The target is the double-stranded RNA-binding (DRBM) domain of ribonuclease 3 from Bartonella bacilliformis.

Target sequence: DAKTELQEWAHTQNGVQPQYRVIKRCGLDHDPVFVVEVSVPGFVSEVGEGGSKRHAERAAAEKILRREGM

Starting nanobody, numbered sequentially along the chain: AVQLQASGGGFVQPGGSLRLSCAASGFTFSTFSMGWFRQAPGKEREFVSYILPGGDTTYYEDSVKGRFTISRDNSKNTVYLQMNSLRAEDTATYYCAARGVVRVGGSYELTDYWGQGTQVTVSS

A model of the two together, with the target as the first chain:
């Protein structure tokens, strides 16, 4: 799970934790799109999208992990 | 003290253009995401546009895509919103916001800073 991996990675870096925030929600009530920003103190944030908050958060975490060579 | 000062609003005819600026101070601008939001009288504040600290990743509300462009200049601690092809429905007070994490004591906390806003009025 990318969120768990990011949490472990952030802890090894500076003992910090990732923090997630919804930027916007759009789409239909039965087919929503969430855009979520993940912030890790000391690192540039990333954004993920998905049909739920959880999916968008996972996508954002995957982007940071990929960027940082994980 | 944190300050976000938005400017560049005004009166413009439909189809016209305006460029908003938001000058920031009191925090490390280059590590914060910046956004524009707007609020018309009697309505809820709504998302307009967002830009991540690196400047390469941007997002827009569907109704403004292709018409508005957000940008930032980290050397000037300023975020911009170029608004083209303006419509009456774009009339609102436009607010800039800064979003990031700030060290509070021994921990980091999500933090939002908001500016005072600048009025945009689109009318013939």
């Amino acid at each position: 799970d990318a969120k768990t991996e990011l949490q472990e990675w952030a802890h090894t870096q500076n003992g910090v934790q990732p923090q997630y925030r919804v930027i916007k929600r759009c789409g239909l009530d039965h087919d929503p799109v969430f855009v979520v920003e993940v912030s890790v103190p000391g690192f540039v944030s990333e954004v993920g999208e998905g049909g739920s908050k959880r999916h968008a958060e996972r996508a954002a975490a995957e982007k940071i992990l990929r960027r940082e060579g994980m | 003290a944190v300050q976000l000062q938005a400017s560049g609003g005004g009166f413009v005819q439909p189809g016209g253009s305006l460029r908003l600026s938001c000058a920031a101070s009191g925090f490390t601008f280059s590590t914060f995401s910046m956004g524009w939001f707007r609020q018309a009288p009697g309505k809820e504040r709504e998302f307009v546009s967002y830009i991540l600290p690196g400047g390469d990743t941007t997002y827009y509300e569907d109704s403004v895509k292709g018409r508005f462009t957000i940008s930032r200049d980290n050397s000037k601690n300023t975020v911009y919103l170029q608004m083209n092809s303006l419509r009456a429905e774009d009339t609102a007070t436009y607010y800039c916001a800064a979003r990031g994490v700030v060290r509070v004591g021994g921990s980091y906390e999500l933090t939002d800073y908001w500016g005072q806003g600048t009025q945009v009025t689109v009318s013939s």

Every structure and outcome described here is a computed prediction, and none rests on a measurement.

## Round 1: Tyr108Phe

The substitution Tyr108Phe, in the binder's CDR3 loop, ranked about level with the starting design, which remained the template (the best design so far). Both rings packed against target Val16 and Pro41, and the backbone hydrogen bond to target Gln19 persisted. The tyrosine hydroxyl therefore seemed to add little.

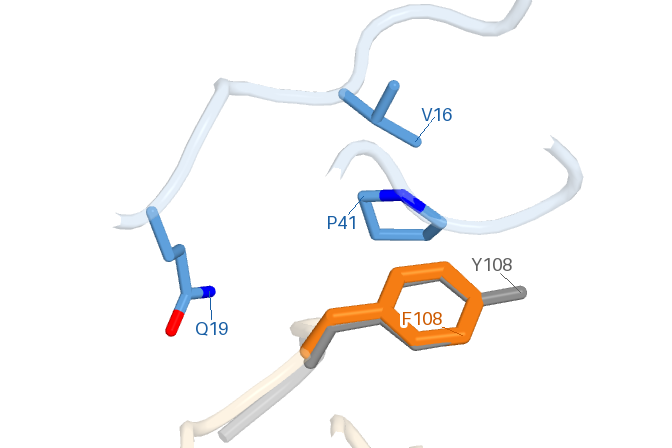
Tyr108Phe, with the old side chain in gray, the new one in orange, and target Val16, Gln19 and Pro41 in blue. Here and below, any dashes link polar atoms that lie close in one sampled model; a bond that most other predictions lack is treated as absent in the text.

## Round 2: Gly100Asp

Gly100Asp, also in CDR3, was expected to reduce affinity. The glycine had only grazed target Arg21, and the variant could not be placed reliably on the target. An acid near an arginine might look attractive, but the loop may have needed glycine's small size or flexibility.

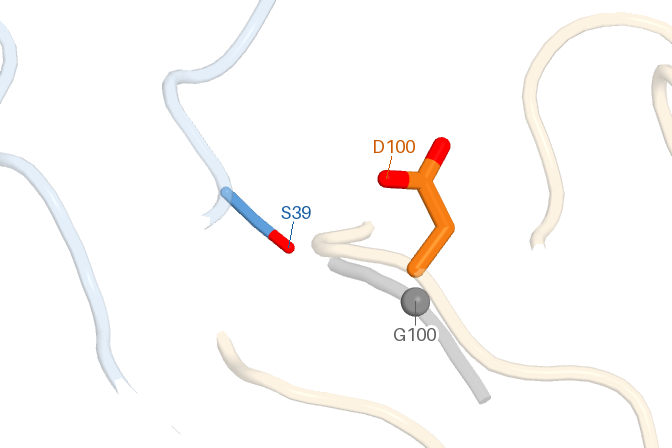
Gly100Asp, shown with target Ser39.

## Round 3: Pro53Asn

In CDR2, Pro53Asn ranked higher and became the template. Proline had hardly reached target Ser45, whereas asparagine formed a hydrogen bond to that residue's backbone. Binder Leu52 also gained packing against target Glu37, as did binder Val101 against target Gln19. The amide probably helped anchor CDR2 to this target loop.

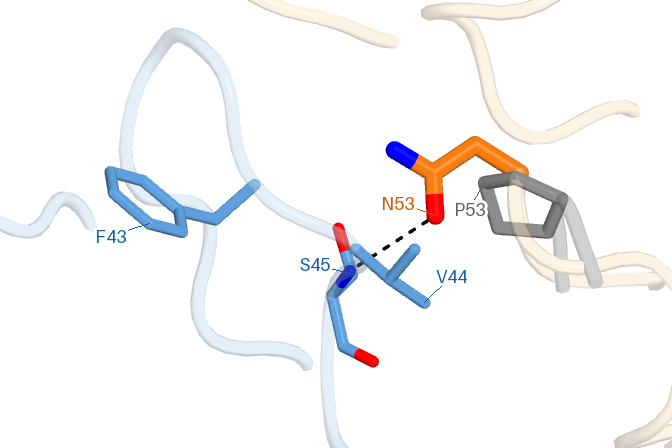
Pro53Asn beside target Phe43, Val44 and Ser45.

## Round 4: Tyr59Asn and Asp112Trp

Combining Tyr59Asn in CDR2 with Asp112Trp in CDR3 was expected to reduce affinity sharply. In the template, Tyr59 had rested on target Val35 and Val47, and Asp112 had formed a salt bridge with target Arg21. The variant had no dependable binding geometry. Giving up either the hydrophobic cover or the charge pair could have been responsible.

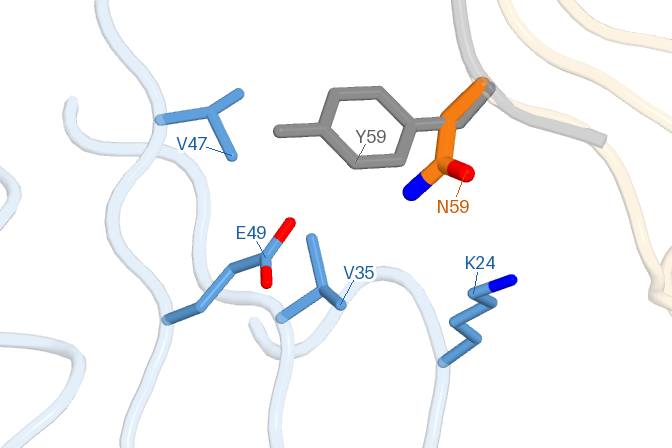
Tyr59Asn, with the variant overlaid on the earlier design's pose, near target Lys24, Val35, Val47 and Glu49.

## Round 5: Tyr50Ile and Val101Gln

Tyr50Ile in CDR2 and Val101Gln in CDR3 together left predicted affinity about unchanged, and neither was kept. Isoleucine still packed on target Ile23 but lost tyrosine's packing and hydrogen bond with target Glu37. Glutamine retained valine's contacts with target Gln19 and Pro41 and added hydrogen bonds to Gln19 and Ser39.

Elsewhere, binder Asn53 gained a hydrogen bond to the backbone of target Phe43, and binder Asp62 a salt bridge with target Lys24. Gains and losses may have cancelled out.

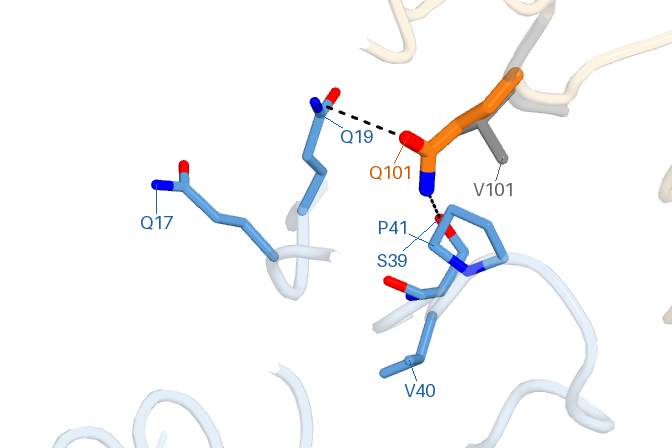
Val101Gln among target Gln17, Gln19, Ser39, Val40 and Pro41.

## Round 6: Asn53Leu

With Asn53Leu in CDR2, the design ranked lower than the template. Leucine lay against target Val44, but its side chain could not make asparagine's hydrogen bond to the backbone of target Ser45. Hydrophobic contact was apparently a poor replacement for that polar link.

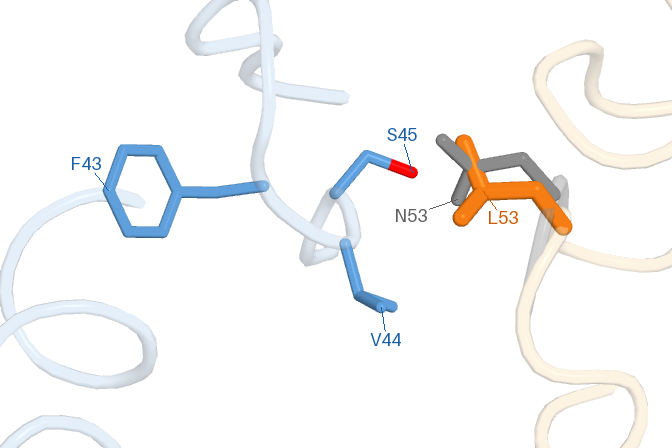
Asn53Leu beside target Phe43, Val44 and Ser45.

## Round 7: Tyr59Lys

The CDR2 substitution Tyr59Lys ranked far lower. Tyrosine had covered target Val35 and Val47, while lysine found no stable partner and the binder adopted a different pose. A charged side chain was probably ill suited to this hydrophobic patch on the target's strands.

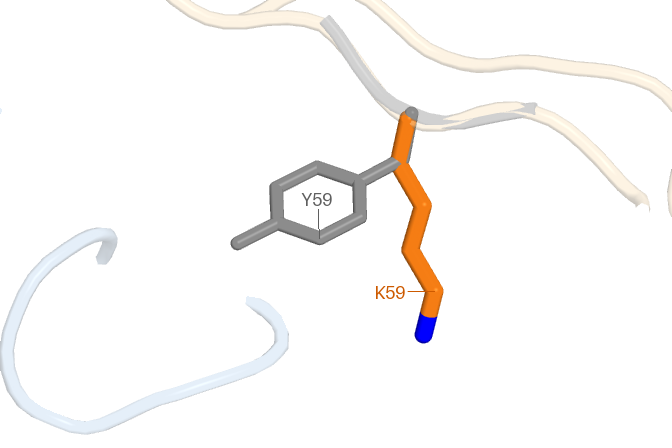
Tyr59Lys, with the old binder overlaid on the new pose and no target residue near enough to draw.

## Round 8: Ser33Thr and Leu110Val

Ser33Thr in CDR1, paired with Leu110Val in CDR3, was expected to reduce affinity greatly. Serine had hydrogen-bonded to target Glu37, and leucine had packed on target Gln19 and Arg21 while making a backbone hydrogen bond to Gln19. No trustworthy complex emerged for the variant. Both new residues branch close to the backbone and may have strained their loops, but their effects could not be separated.

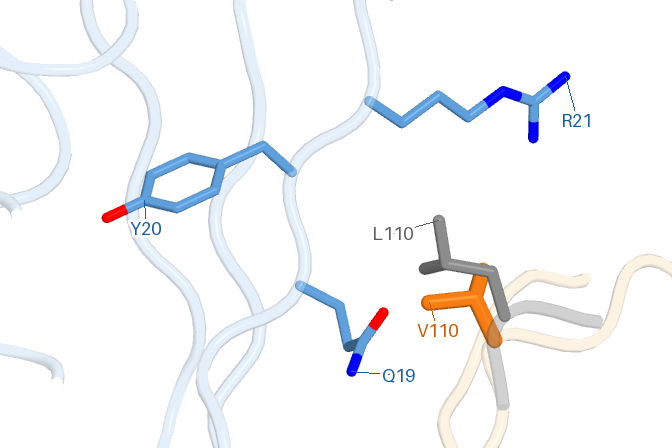
Leu110Val with target Gln19, Tyr20 and Arg21.

## Round 9: Arg99Met and Val101Leu

Two CDR3 substitutions, Arg99Met and Val101Leu, were expected to enhance affinity, and both entered the template. Binder Arg99 had placed a positive charge next to target Arg21, and methionine kept the packing there without the charge. Leucine retained valine's contacts with target Gln19 and Pro41 and also reached Ser39.

Relief of repulsion, fuller packing or both could explain the gain, which came even though binder Leu110 lost its contact with target Arg21.

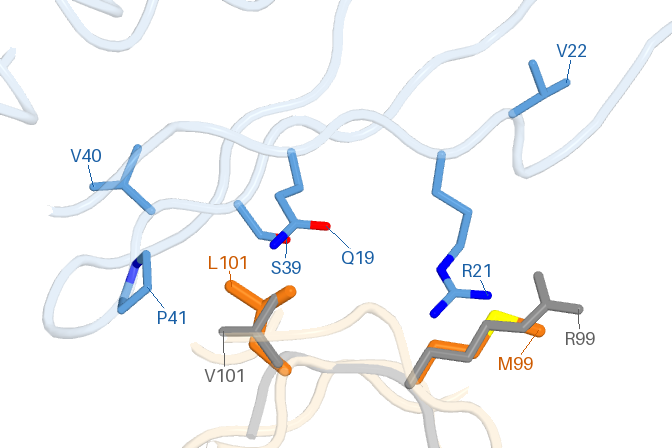
Val101Leu and Arg99Met with target Gln19, Arg21, Val22, Ser39, Val40 and Pro41.

## Round 10: Ser33Asn

Ser33Asn in CDR1 ranked lower. Asparagine preserved the hydrogen bond to target Glu37 and added one to target Ser45. However, binder Leu52 stopped packing on Glu37, and hydrogen bonds that the template had by then acquired were lost, from binder Tyr59 to target Glu49 and from the backbone of binder Thr111 to target Arg21. The larger side chain may have unsettled the wider interface.

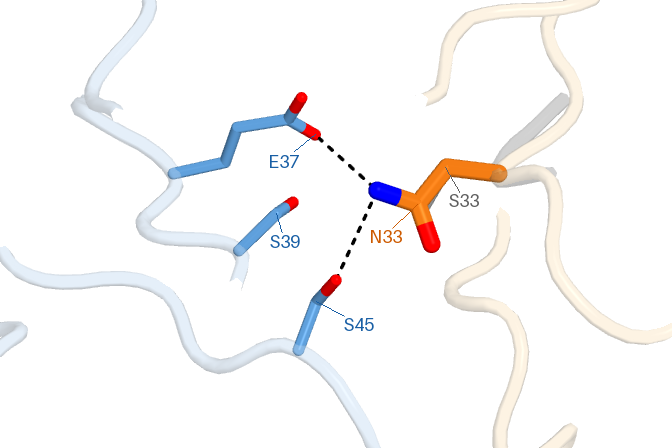
Ser33Asn near target Glu37, Ser39 and Ser45.

## Round 11: Tyr50Phe and Leu110Gln

A variant carrying Tyr50Phe in CDR2 and Leu110Gln in CDR3 ranked lower than the template. Phenylalanine still packed on target Ile23 and Glu37 but lacked the hydroxyl that had bonded to Glu37. Glutamine exchanged leucine's packing on target Gln19 for a hydrogen bond to the backbone of target Tyr20. Either loss may have mattered, and an extra hydrogen bond from binder Asn53 to target Ser45 did not make up the difference.

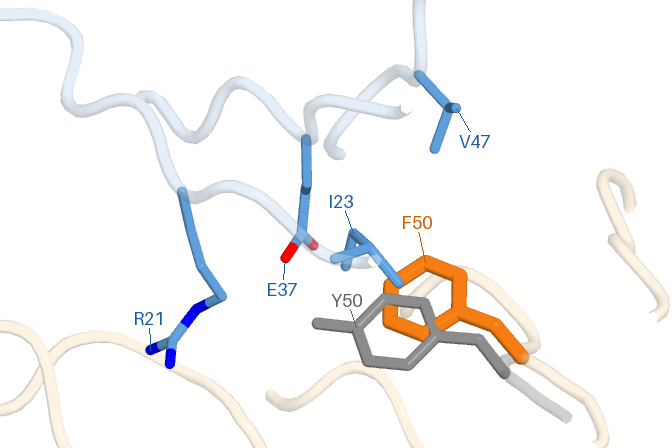
Tyr50Phe with target Arg21, Ile23, Glu37 and Val47.

## Round 12: Asn53His

Asn53His in CDR2 was expected to reduce affinity. Its own contacts did not explain why: histidine kept the hydrogen bond to the backbone of target Ser45, added another to that serine and packed on target Val44. The cost may have lain nearby, where binder Leu52 lost its packing on target Glu46 and binder Tyr59 its hydrogen bond to target Glu49, perhaps as the loop made room for the ring.

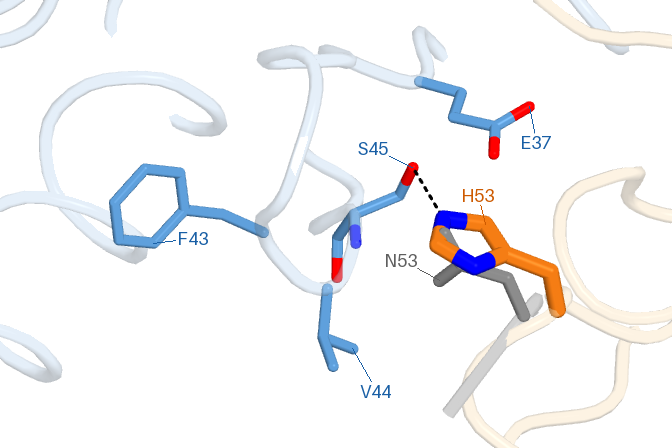
Asn53His beside target Glu37, Phe43, Val44 and Ser45.

## Round 13: Leu110Tyr and Asp112Glu

The CDR3 pair Leu110Tyr and Asp112Glu ranked lower. Tyrosine gave up leucine's contact with target Gln19 to pack against and hydrogen-bond with target Arg21. Glutamate formed a salt bridge to the same arginine, which Asp112 only brushed in this template. Meanwhile, binder Thr111 lost its backbone hydrogen bond to Arg21, so the new interactions may have displaced more useful ones.

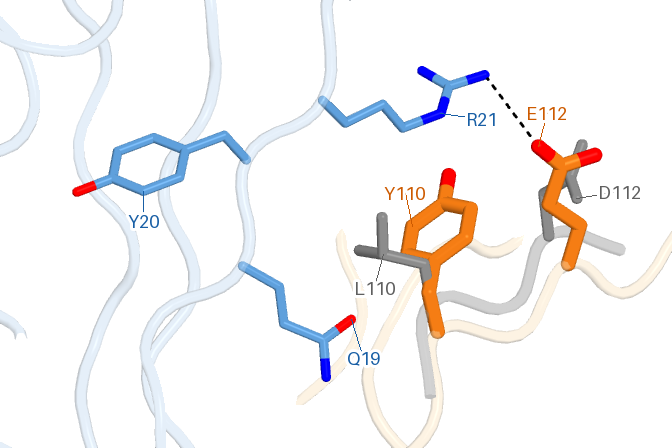
Leu110Tyr and Asp112Glu with target Gln19, Tyr20 and Arg21.

## Round 14: Asn53Pro and Met99Ser

Reverting CDR2 with Asn53Pro while introducing Met99Ser in CDR3 was expected to reduce affinity substantially. Proline lost the hydrogen bond to the backbone of target Ser45, while serine both touched and hydrogen-bonded to target Arg21.

Binder Leu101 and Leu110 gained packing on target Val40 and Arg21, respectively, but binder Leu52, Tyr59 and Thr111 lost the same contacts as in round 10. Round 3 suggested that proline bore part of the cost, though serine's share was unknown.

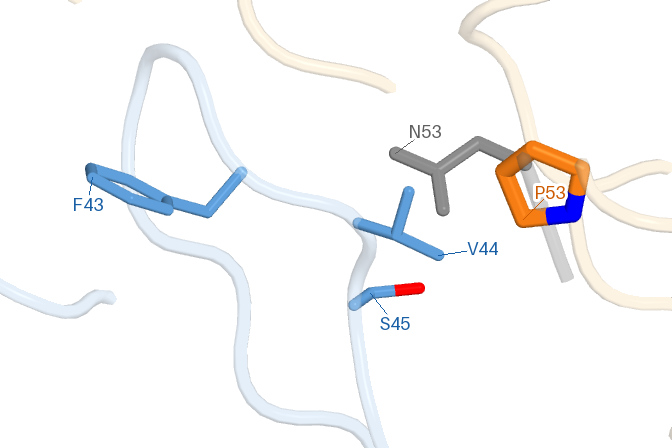
Asn53Pro beside target Phe43, Val44 and Ser45.

## Round 15: Leu101Val and Leu110Pro

With Leu101Val and Leu110Pro in CDR3, the design ranked lower. Valine kept contact with target Gln19 and Pro41 but no longer reached Ser39, and proline packed on Gln19 as leucine had. Binder Gly100 gained a backbone hydrogen bond to target Arg21, whereas binder Tyr108 lost its own to Gln19 and binder Tyr59 lost its bond to target Glu49. Thinner packing or a loop reshaped by proline could each have contributed.

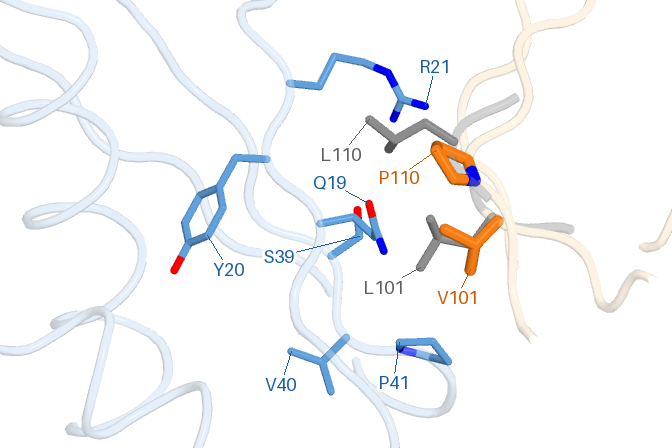
Leu101Val and Leu110Pro with target Gln19, Tyr20, Arg21, Ser39, Val40 and Pro41.

## Round 16: Tyr59Leu

Tyr59Leu in CDR2 was expected to enhance affinity greatly and was carried into the template. Tyrosine had packed on target Val35, Val47 and Glu49 and hydrogen-bonded to Glu49. Leucine kept only Val47 and picked up target Ile23. A compact aliphatic side chain probably fitted these hydrophobic residues better, well enough to outweigh the lost hydrogen bond. That reading also agreed with the result for lysine in round 7.

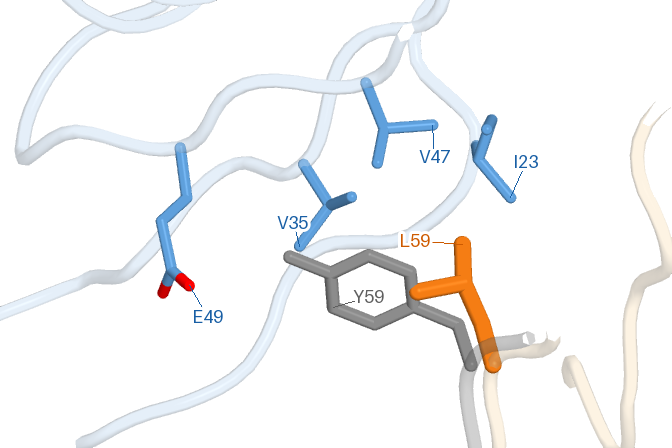
Tyr59Leu among target Ile23, Val35, Val47 and Glu49.

## Round 17: Tyr108Leu

In CDR3, Tyr108Leu ranked lower. Leucine maintained the backbone hydrogen bond to target Gln19 and the packing on target Pro41 but lost contact with target Val16. Since phenylalanine had been tolerated, an aromatic ring seemed to be what allowed this position to span both hydrophobic residues.

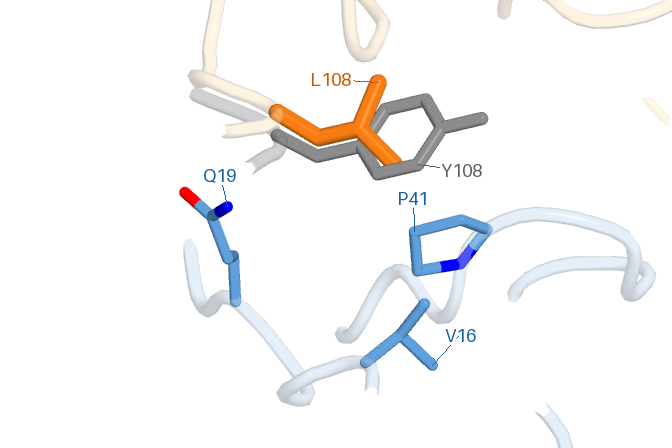
Tyr108Leu with target Val16, Gln19 and Pro41.

## The resulting design

The best design overall came from round 16 and carried Pro53Asn, Tyr59Leu, Arg99Met and Val101Leu. It ranked far higher than the starting nanobody, and its interface was predicted with confidence.

Final sequence: AVQLQASGGGFVQPGGSLRLSCAASGFTFSTFSMGWFRQAPGKEREFVSYILNGGDTTLYEDSVKGRFTISRDNSKNTVYLQMNSLRAEDTATYYCAAMGLVRVGGSYELTDYWGQGTQVTVSS

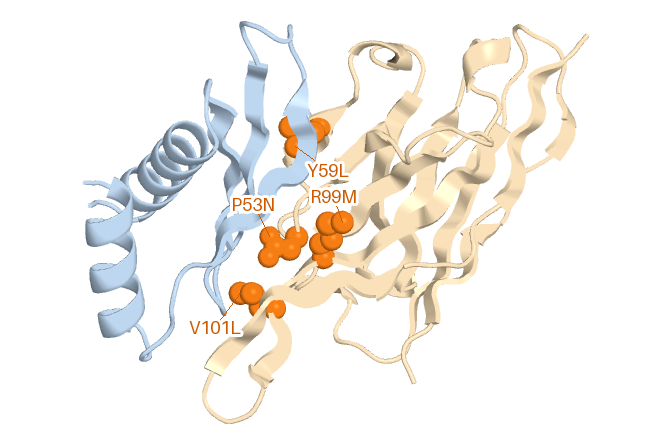
The whole final complex, with the target in pale blue, the binder in pale orange and the side chains that differ from the start as orange spheres.

## What this target wants from a binder

In CDR2, the predictions favored leucine at position 59, against target Ile23 and Val47, and asparagine at 53, bonded to the backbone of target Ser45. Single substitutions supported both. In CDR3, they favored uncharged Met99 beside target Arg21 together with Leu101 over target Gln19, Ser39, Val40 and Pro41, although this gain was seen only for the pair. They also preferred an aromatic ring at binder position 108, glycine at 100 and a small serine at 33 to bond with target Glu37.

Other supports were less directly tested. Binder Tyr50 hydrogen-bonded to target Glu37 and binder Leu110 packed on target Gln19, but both were changed only alongside other residues. Binder Phe47, Leu52, Tyr60 and Thr111 were never varied. The first two supplied packing, around target Ile23 and Val47 respectively, and the others made backbone hydrogen bonds to target Lys24 and Arg21.

In the binder, the predictions argued against lysine at 59, aspartate at 100, asparagine at 33, leucine at 108, and proline, leucine or histidine at 53. Every pair that replaced Leu110 also ranked lower. Extra hydrogen bonds often brought no advantage when established contacts were lost, so the favored design combined well-fitted hydrophobic side chains with polar anchors that left the surrounding interface intact.